Designing a minibinder for a basic surface of the VV1_0503 LytTR domain

A surface rich in arginine and small polar groups poses a difficult chemical problem. Its side chains are well solvated, so a binder must replace the water it displaces with suitably placed charges and hydrogen bonds. The site studied here was such a surface, on the HTH LytTR-type domain of VV1_0503, an uncharacterized response regulatory protein from Vibrio vulnificus.

Target sequence: IPCIGHNRIVIMATESVECAYSDISGVHVRSASQTASTQLTLKVLEEKTSLVRCHRQYLISIKAISEIKLLENGLAEIITKTGFEVPVSRRYLKLLKEMLGL

Starting minibinder, 86 residues: SKLSKSELRNILYNELDKFRNQLNKIAEVNYAKARAIVKKLKKKGGYSDADLEDALDEVLQDIDESIQEAVAEFYQIIMSILAAVQ

Computed backbone of the complex, before any changes:
Amino acid sequence: IPCIGHNRIVIMATESVECAYSDISGVHVRSASQTASTQLTLKVLEEKTSLVRCHRQYLISIKAISEIKLLENGLAEIITKTGFEVPVSRRYLKLLKEMLGL
Amino acid sequence: SKLSKSELRNILYNELDKFRNQLNKIAEVNYAKARAIVKKLKKKGGYSDADLEDALDEVLQDIDESIQEAVAEFYQIIMSILAAVQ
Repeated sequence: IPCIGHNRIVIMATESVECAYSDISGVHVRSASQTASTQLTLKVLEEKTSLVRCHRQYLISIKAISEIKLLENGLAEIITKTGFEVPVSRRYLKLLKEMLGL
Repeated sequence: SKLSKSELRNILYNELDKFRNQLNKIAEVNYAKARAIVKKLKKKGGYSDADLEDALDEVLQDIDESIQEAVAEFYQIIMSILAAVQ
């Protein structure tokens, strides 16, 4: 995944990526060791990688999931193996459970 | 290339204006969609905040994607302009 860092282009191995997310500053890709920006959209990342959508602004690697905390009103929160918190919306929780065999 | 400072400024300003208009269009189109969804849900009656959030979630995701595309395009244009002024 091509990413942009301070004065450099960073290429992250897709296998190393825990999650991707968007905010007002753009689209970000997180591995265990670093976070970098990318010009790819979450839709393109979802199409070109094994990352799965869990929220309108987040994609998650199934392999990176350590814990899923069930919250009120059908919401959930993923804790990654490195401790990063990722939200799960109601729309995606059922699908995520199916992917995990739950 | 040999652009004056004034010419460069005008080009950049024009691109900023185009970007702003693109964002306004994204907002206008998707606001209309969201209003229609809310109106339909209100006709049903007996809805929760969760029902409202679920009904709008796809529109919000479409907005997010459109904004991501617009930002990526704007960034590429600006970088191309900056590369050309060497």

All structures and outcomes here were computational, with each verdict resting on a predicted interface rather than an experiment.

The starting binder used its second helix. Glu53, Asp54, Asp57 and Asp64 formed salt bridges across the target's Arg90, Arg91 and Arg56, while Gln61 hydrogen-bonded to target Arg91 and Tyr92. Farther along, binder Glu65 and Gln68 met a polar patch around target Ser22 and Thr41. Each mutant was made from, and compared with, the best design so far, called the template.

Mutant 1. Asp57Tyr, Gln68His and Gln76Thr, all in helix 2, were together predicted to weaken binding. Asp57 had paired with target Arg91, and Gln68 had hydrogen-bonded to target Ser22 and the Leu42 backbone, whereas Gln76 only grazed the site. The mutant could not be placed reliably, so the loss of those polar contacts was only a plausible cause.

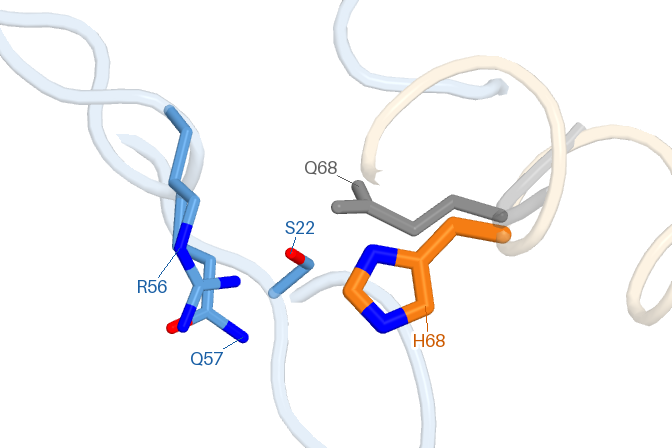
Gln68His with target Ser22, Arg56 and Gln57, the old binder overlaid on the new pose (old side chain gray, new one orange, target residues blue). Each close-up shows one of several predicted models, with close polar atoms joined by dashes; the text follows the consensus of the predictions, so the two can differ.

Mutant 2. Ala50Asp, early in helix 2, underperformed in silico. Ala50 had made a backbone hydrogen bond to target Arg90, and the mutant's binding mode was uncertain. A carboxylate beside an arginine looks attractive on paper, and the contacts did not explain the loss.

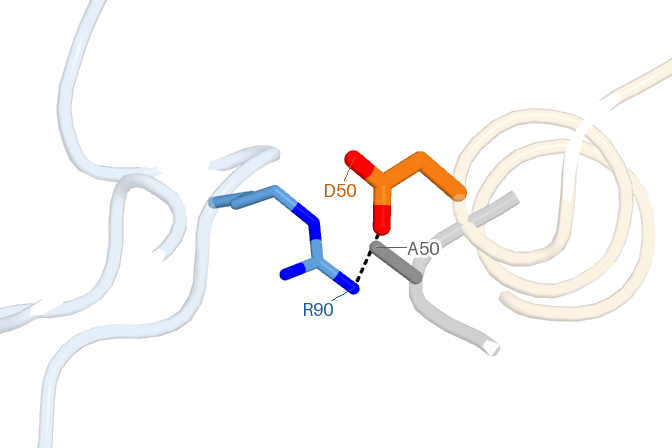
Ala50Asp beside the target's Arg90.

Mutant 3. Leu16Gln in helix 1, with Glu65Asp and Ser66Gly in helix 2, was computed to be favorable. Glu65 had lain against target Thr41 and Lys43, hydrogen-bonding to both. The shorter Asp65 instead formed a salt bridge with target Arg53, against which binder Gln61 now also rested. Positions 16 and 66 had no lasting target contact, making the new ion pair the likeliest explanation, though it was not isolated. This mutant became the template.

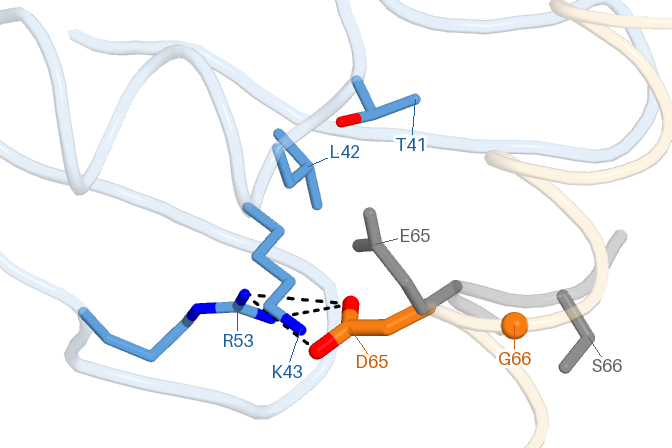
Glu65Asp and Ser66Gly with target Thr41, Leu42, Lys43 and Arg53.

Mutant 4. Gln22Glu in helix 1, with Ala50Tyr and Ser80Ala in helix 2, left predicted binding about the same. Where Ala50 had only brushed target Arg90, the tyrosine lay against it and hydrogen-bonded to target Asn73. Positions 22 and 80 stayed out of the interface, and the template was kept.

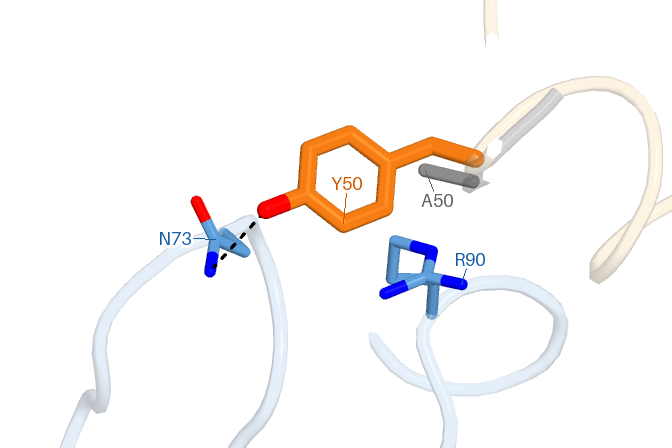
Ala50Tyr near target Asn73 and Arg90.

Mutant 5. Glu53Gln, Asp57Trp and Asp65Gln were expected to reduce affinity greatly. These helix 2 carboxylates had paired with target Arg90, Arg91 and Arg53, respectively, and no dependable complex emerged without them. Neutralizing them together probably removed too much charge complementarity, although the bulky tryptophan may have contributed.

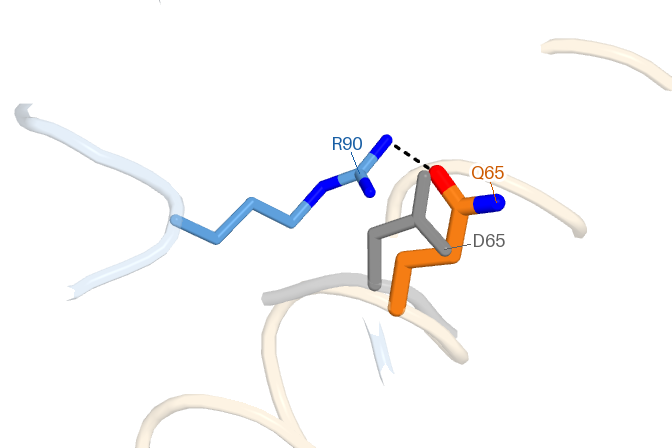
Asp65Gln and target Arg90, with the old binder superimposed on the new pose.

Mutant 6. The helix 2 combination Asp57Gln, Leu60Met and Gln68Phe underperformed severely in silico. Its position on the target was unresolved. Leu60 had made only glancing contact with target Arg56, so suspicion fell on the other changes: glutamine lacks the charge Asp57 offered target Arg91, and a phenyl ring cannot reproduce the hydrogen bonds of Gln68.

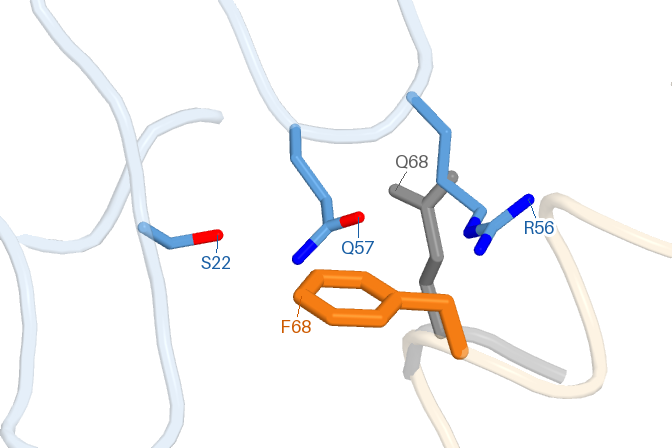
Gln68Phe with target Ser22, Arg56 and Gln57, the old binder overlaid on the new pose.

Mutant 7. Asp54Ile, Leu60Gln and Gln61Tyr were computed to be strongly unfavorable. Asp54 had formed a salt bridge with target Arg90, while Gln61, in the middle of the helix 2 interface, had touched target Arg53 and Arg56 and hydrogen-bonded to Arg91 and Tyr92. An aromatic ring may fit poorly at that junction, but there was no trustworthy pose to confirm it.

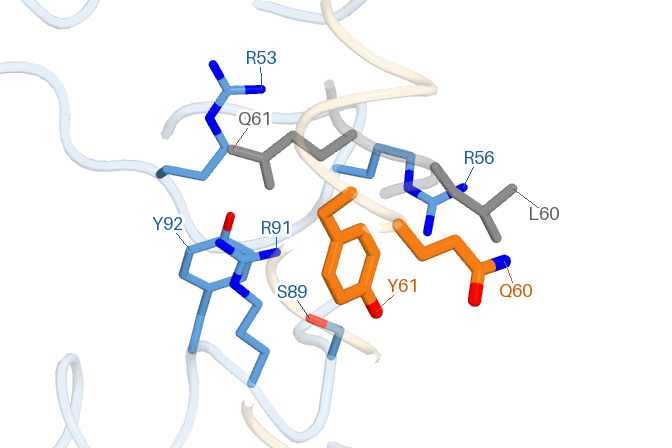
Gln61Tyr and Leu60Gln among target Arg53, Arg56, Ser89, Arg91 and Tyr92.

Mutant 8. Gln68Met alone was predicted to weaken binding. Methionine merely skimmed target Val27 and Thr41, and the hydrogen bonds to target Ser22 and the Leu42 backbone disappeared. New packing by neighboring binder residues against target Arg56 and Lys43 did not compensate. Because methionine is similar in size to glutamine, the result pointed to a need for a polar tip here.

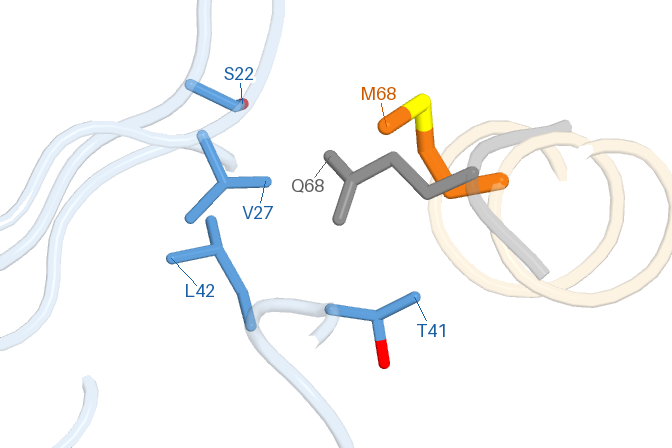
Gln68Met facing target Ser22, Val27, Thr41 and Leu42.

Mutant 9. Gln22Ala, Glu53Leu and Gln61Glu were expected to reduce affinity. Gln22 had been outside the interface, but Glu53 had paired with target Arg90, and Gln61 had bonded to target Arg91 and Tyr92. The modelled complex was too uncertain to show which change mattered.

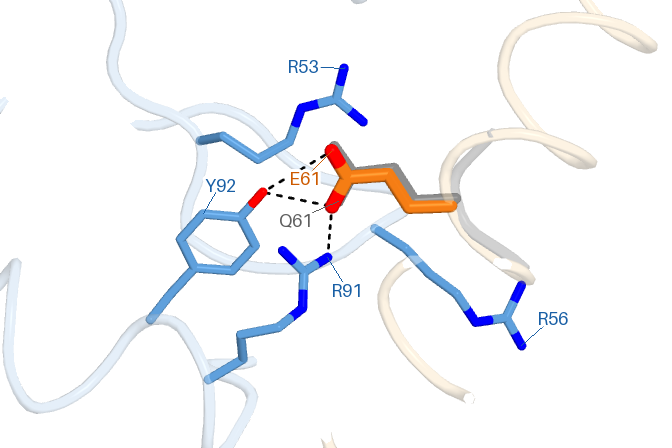
Gln61Glu with target Arg53, Arg56, Arg91 and Tyr92.

Mutant 10. With Gln61Glu, Asp65Asn and Ala72Leu along helix 2, the binder underperformed in silico. Glu61 gained salt bridges to target Arg53 and Arg91, and Leu72 settled against target Gln39. Asn65, however, lost the ion pair that aspartate had made with target Arg53. Moving the charge from position 65 to 61 was apparently no even trade, although the leucine's effect was not separated.

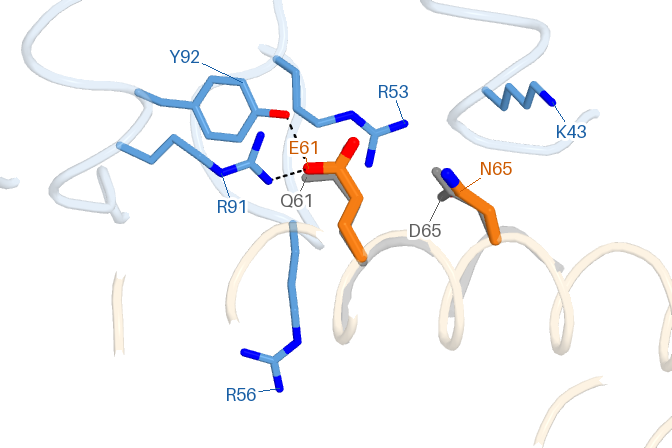
Gln61Glu and Asp65Asn with target Lys43, Arg53, Arg56, Arg91 and Tyr92.

Mutant 11. Ala50Tyr, Ile67Val and Ser80Ala were computed to be roughly neutral. Tyr50 again reached target Asn73 and Arg90, while the other helix 2 positions made no persistent target contact before or after. None of the mutations was carried forward.

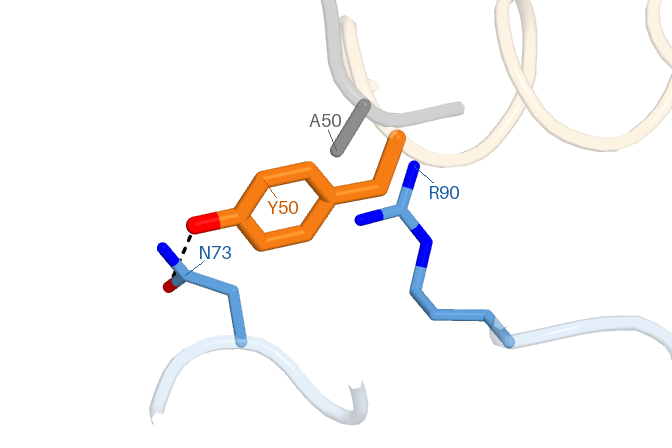
Ala50Tyr alongside target Asn73 and Arg90.

Mutant 12. Ala50Tyr by itself performed about like the template in silico and was not retained. Its contacts with target Asn73 and Arg90 returned, while binder Gln68 lost its packing against target Thr41. The companion mutations in mutants 4 and 11 had therefore probably not been hiding a benefit: extra contacts need not improve a design.

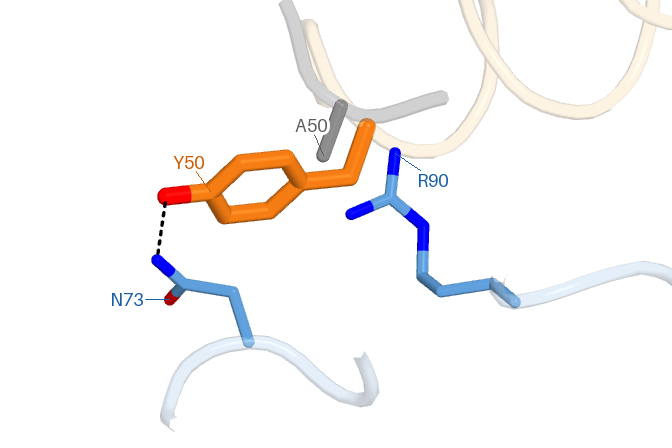
The single mutation Ala50Tyr with target Asn73 and Arg90.

Mutant 13. Asp64Asn, Asp65Val and Glu69Asn were predicted to weaken binding. Asp64 and Asp65 had paired with target Arg56 and Arg53, while Glu69 scarcely reached target Thr41. No convincing docking arrangement remained, consistent with the site needing negative charge on this stretch of helix 2.

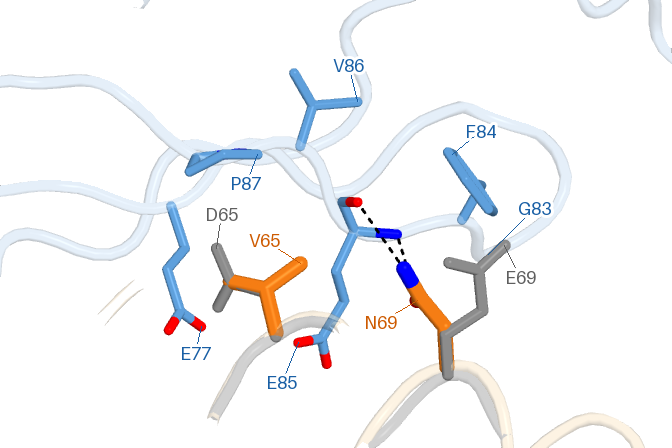
Asp65Val and Glu69Asn with target Glu77 and Gly83 through Pro87, the old binder superimposed on the new pose.

Mutant 14. Asp62Lys, a charge reversal in helix 2, was expected to leave affinity essentially unchanged. Neither side chain engaged the target steadily, which probably explained the tolerance. Elsewhere, binder Glu53 switched from target Arg90 to Arg56, and binder Asp51 took over the pairing with Arg90. The template stayed as it was.

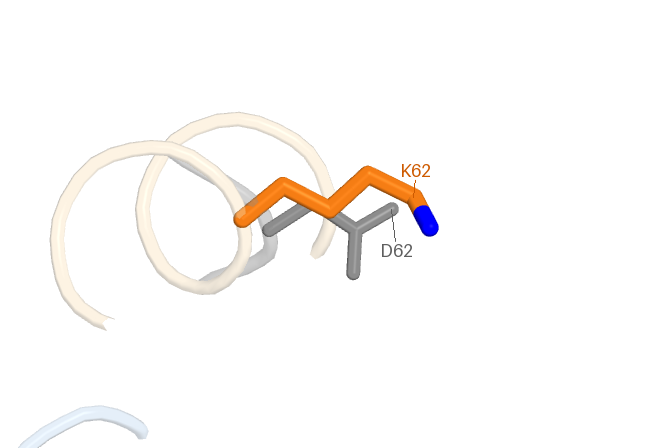
Asp62Lys, with no target residue near enough to draw.

Mutant 15. Ile37Ala in helix 1, with Ala50Glu and Gln68Glu in helix 2, was predicted to strengthen binding greatly. Glu50 lay against target Arg90 and made a backbone hydrogen bond to it, while binder Glu53 lost its salt bridge there. Glu68 kept glutamine's hydrogen-bond partners and added packing against target Val27 and Leu42. Position 37 had no steady target contact, yet helix 1 now joined the interface: Gln16 hydrogen-bonded to target Gln39, and Arg20 rested on target Ser25 and Gly26. This broader footprint may have produced the gain. All three mutations entered the template.

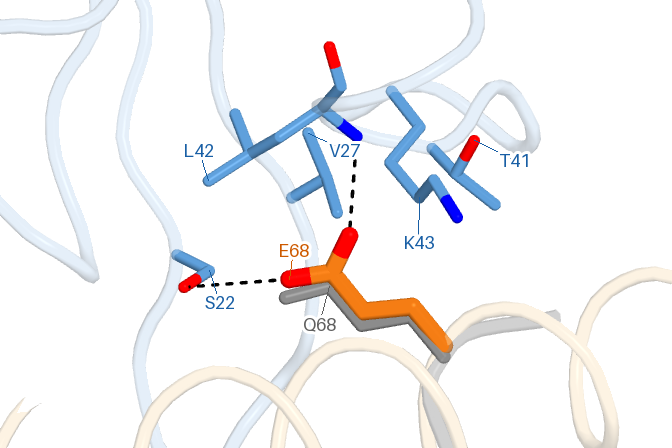
Gln68Glu with target Ser22, Val27, Thr41, Leu42 and Lys43.

Mutant 16. The reversion Glu68Gln outperformed the template in silico and replaced it. The contacts with target Ser22, Val27, Thr41 and Leu42 were unchanged. A neutral amide can both donate and accept hydrogen bonds and costs less to desolvate than a carboxylate, which may suit this patch. The preceding gain thus traced to Ile37Ala, Ala50Glu or both.

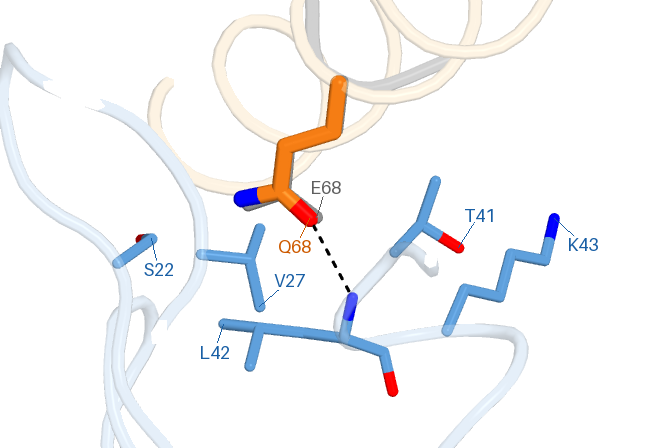
Glu68Gln with target Ser22, Val27, Thr41, Leu42 and Lys43.

Mutant 17. Asn24Ser in helix 1, with Glu58Trp and Asp64Asn in helix 2, was computed to be highly unfavorable. The shorter Ser24 lost the hydrogen bond to the backbone of target Ile24, and the uncharged Asn64 lost the salt bridge to target Arg56. Trp58 leaned on target Arg91 as glutamate had. The lost polar contacts were the likely cost, and new salt bridges from binder Glu50 and Asp57 did not rescue the design.

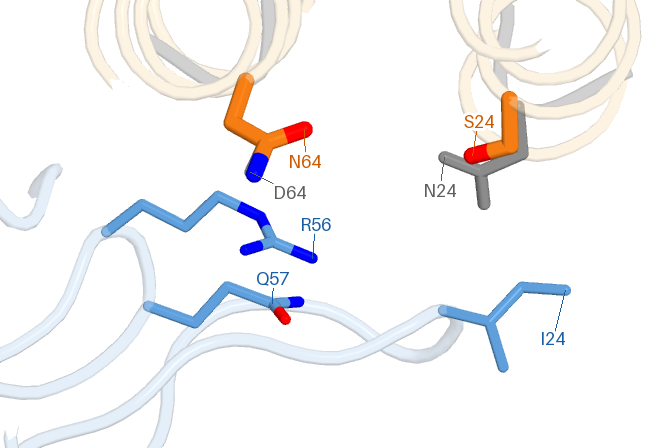
Asp64Asn and Asn24Ser with target Ile24, Arg56 and Gln57.

Mutant 18. Asn10Ser and Tyr13Leu in helix 1, with Asp54Val in helix 2, made little difference to predicted affinity and were not kept. Asn10 had been marginal, but Leu13 gave up tyrosine's packing against target His6, and Val54 lost contact with target Arg90 and Arg91. Either these interactions, including a salt bridge, were dispensable, or a new hydrogen bond from binder Arg20 to the target's Ser25 backbone offset them.

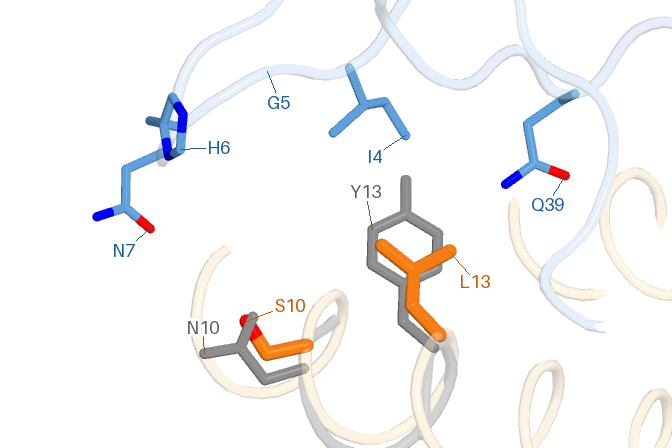
Tyr13Leu and Asn10Ser near target Ile4, Gly5, His6, Asn7 and Gln39.

Mutant 19. Asp57Glu, Gln61Glu and Tyr75Asn, all in helix 2, were expected to reduce affinity slightly. Glu57 kept the negative charge but lost the salt bridge to target Arg91, which now paired with Glu61, as did target Arg53. Asn75 still lay against target Gln39. The result suggested that the placement of carboxylates mattered more than their number.

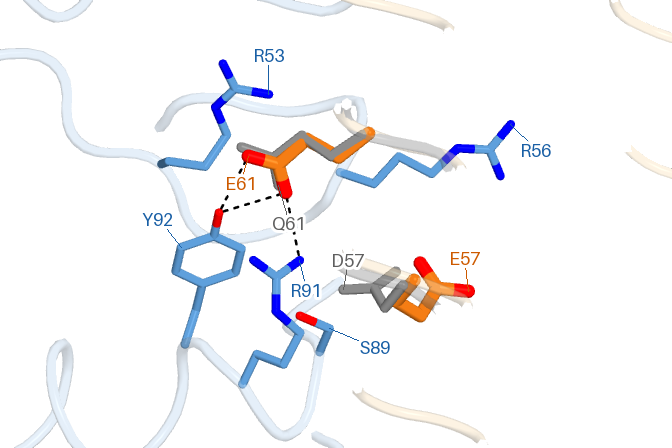
Gln61Glu and Asp57Glu with target Arg53, Arg56, Ser89, Arg91 and Tyr92.

The best design overall was mutant 16, which far outperformed the starting binder in silico and had a confidently predicted interface. It carried Leu16Gln, Ile37Ala, Ala50Glu, Glu65Asp and Ser66Gly.

Final sequence: SKLSKSELRNILYNEQDKFRNQLNKIAEVNYAKARAAVKKLKKKGGYSDEDLEDALDEVLQDIDDGIQEAVAEFYQIIMSILAAVQ

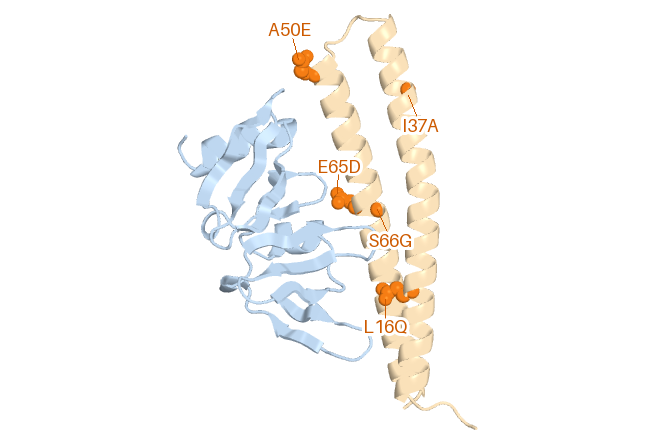
The whole final complex, with the target pale blue, the binder pale orange and side chains that differ from the start as orange spheres.

The predictions favored an acidic face on helix 2 matched to the target's arginines: Asp57 to Arg91, Asp64 to Arg56 and Asp65 to Arg53. Every mutant that replaced one of these aspartates fared worse, though always alongside other mutations. Neutral amides completed that face. The clearest case was Gln68, bonded to target Ser22 and the Leu42 backbone, which beat both methionine and glutamate in single substitutions. Gln61, at target Arg91 and Tyr92, had support only from combined mutations.

Around this core, the favored design placed Glu50 against target Arg90, had alanine at position 37, and used Gln16, Arg20 and Asn24 of helix 1 to reach target Gln39 and the loop from Ile24 to Gly26. Binder positions 10, 13, 54 and 62 tolerated some change. The predictions argued against stripping charge from the central aspartates, putting hydrophobic or aromatic groups in place of the helix 2 interface glutamines, and using aspartate at position 50. Even on this basic surface, a new acid beside an arginine was not enough to ensure a predicted gain.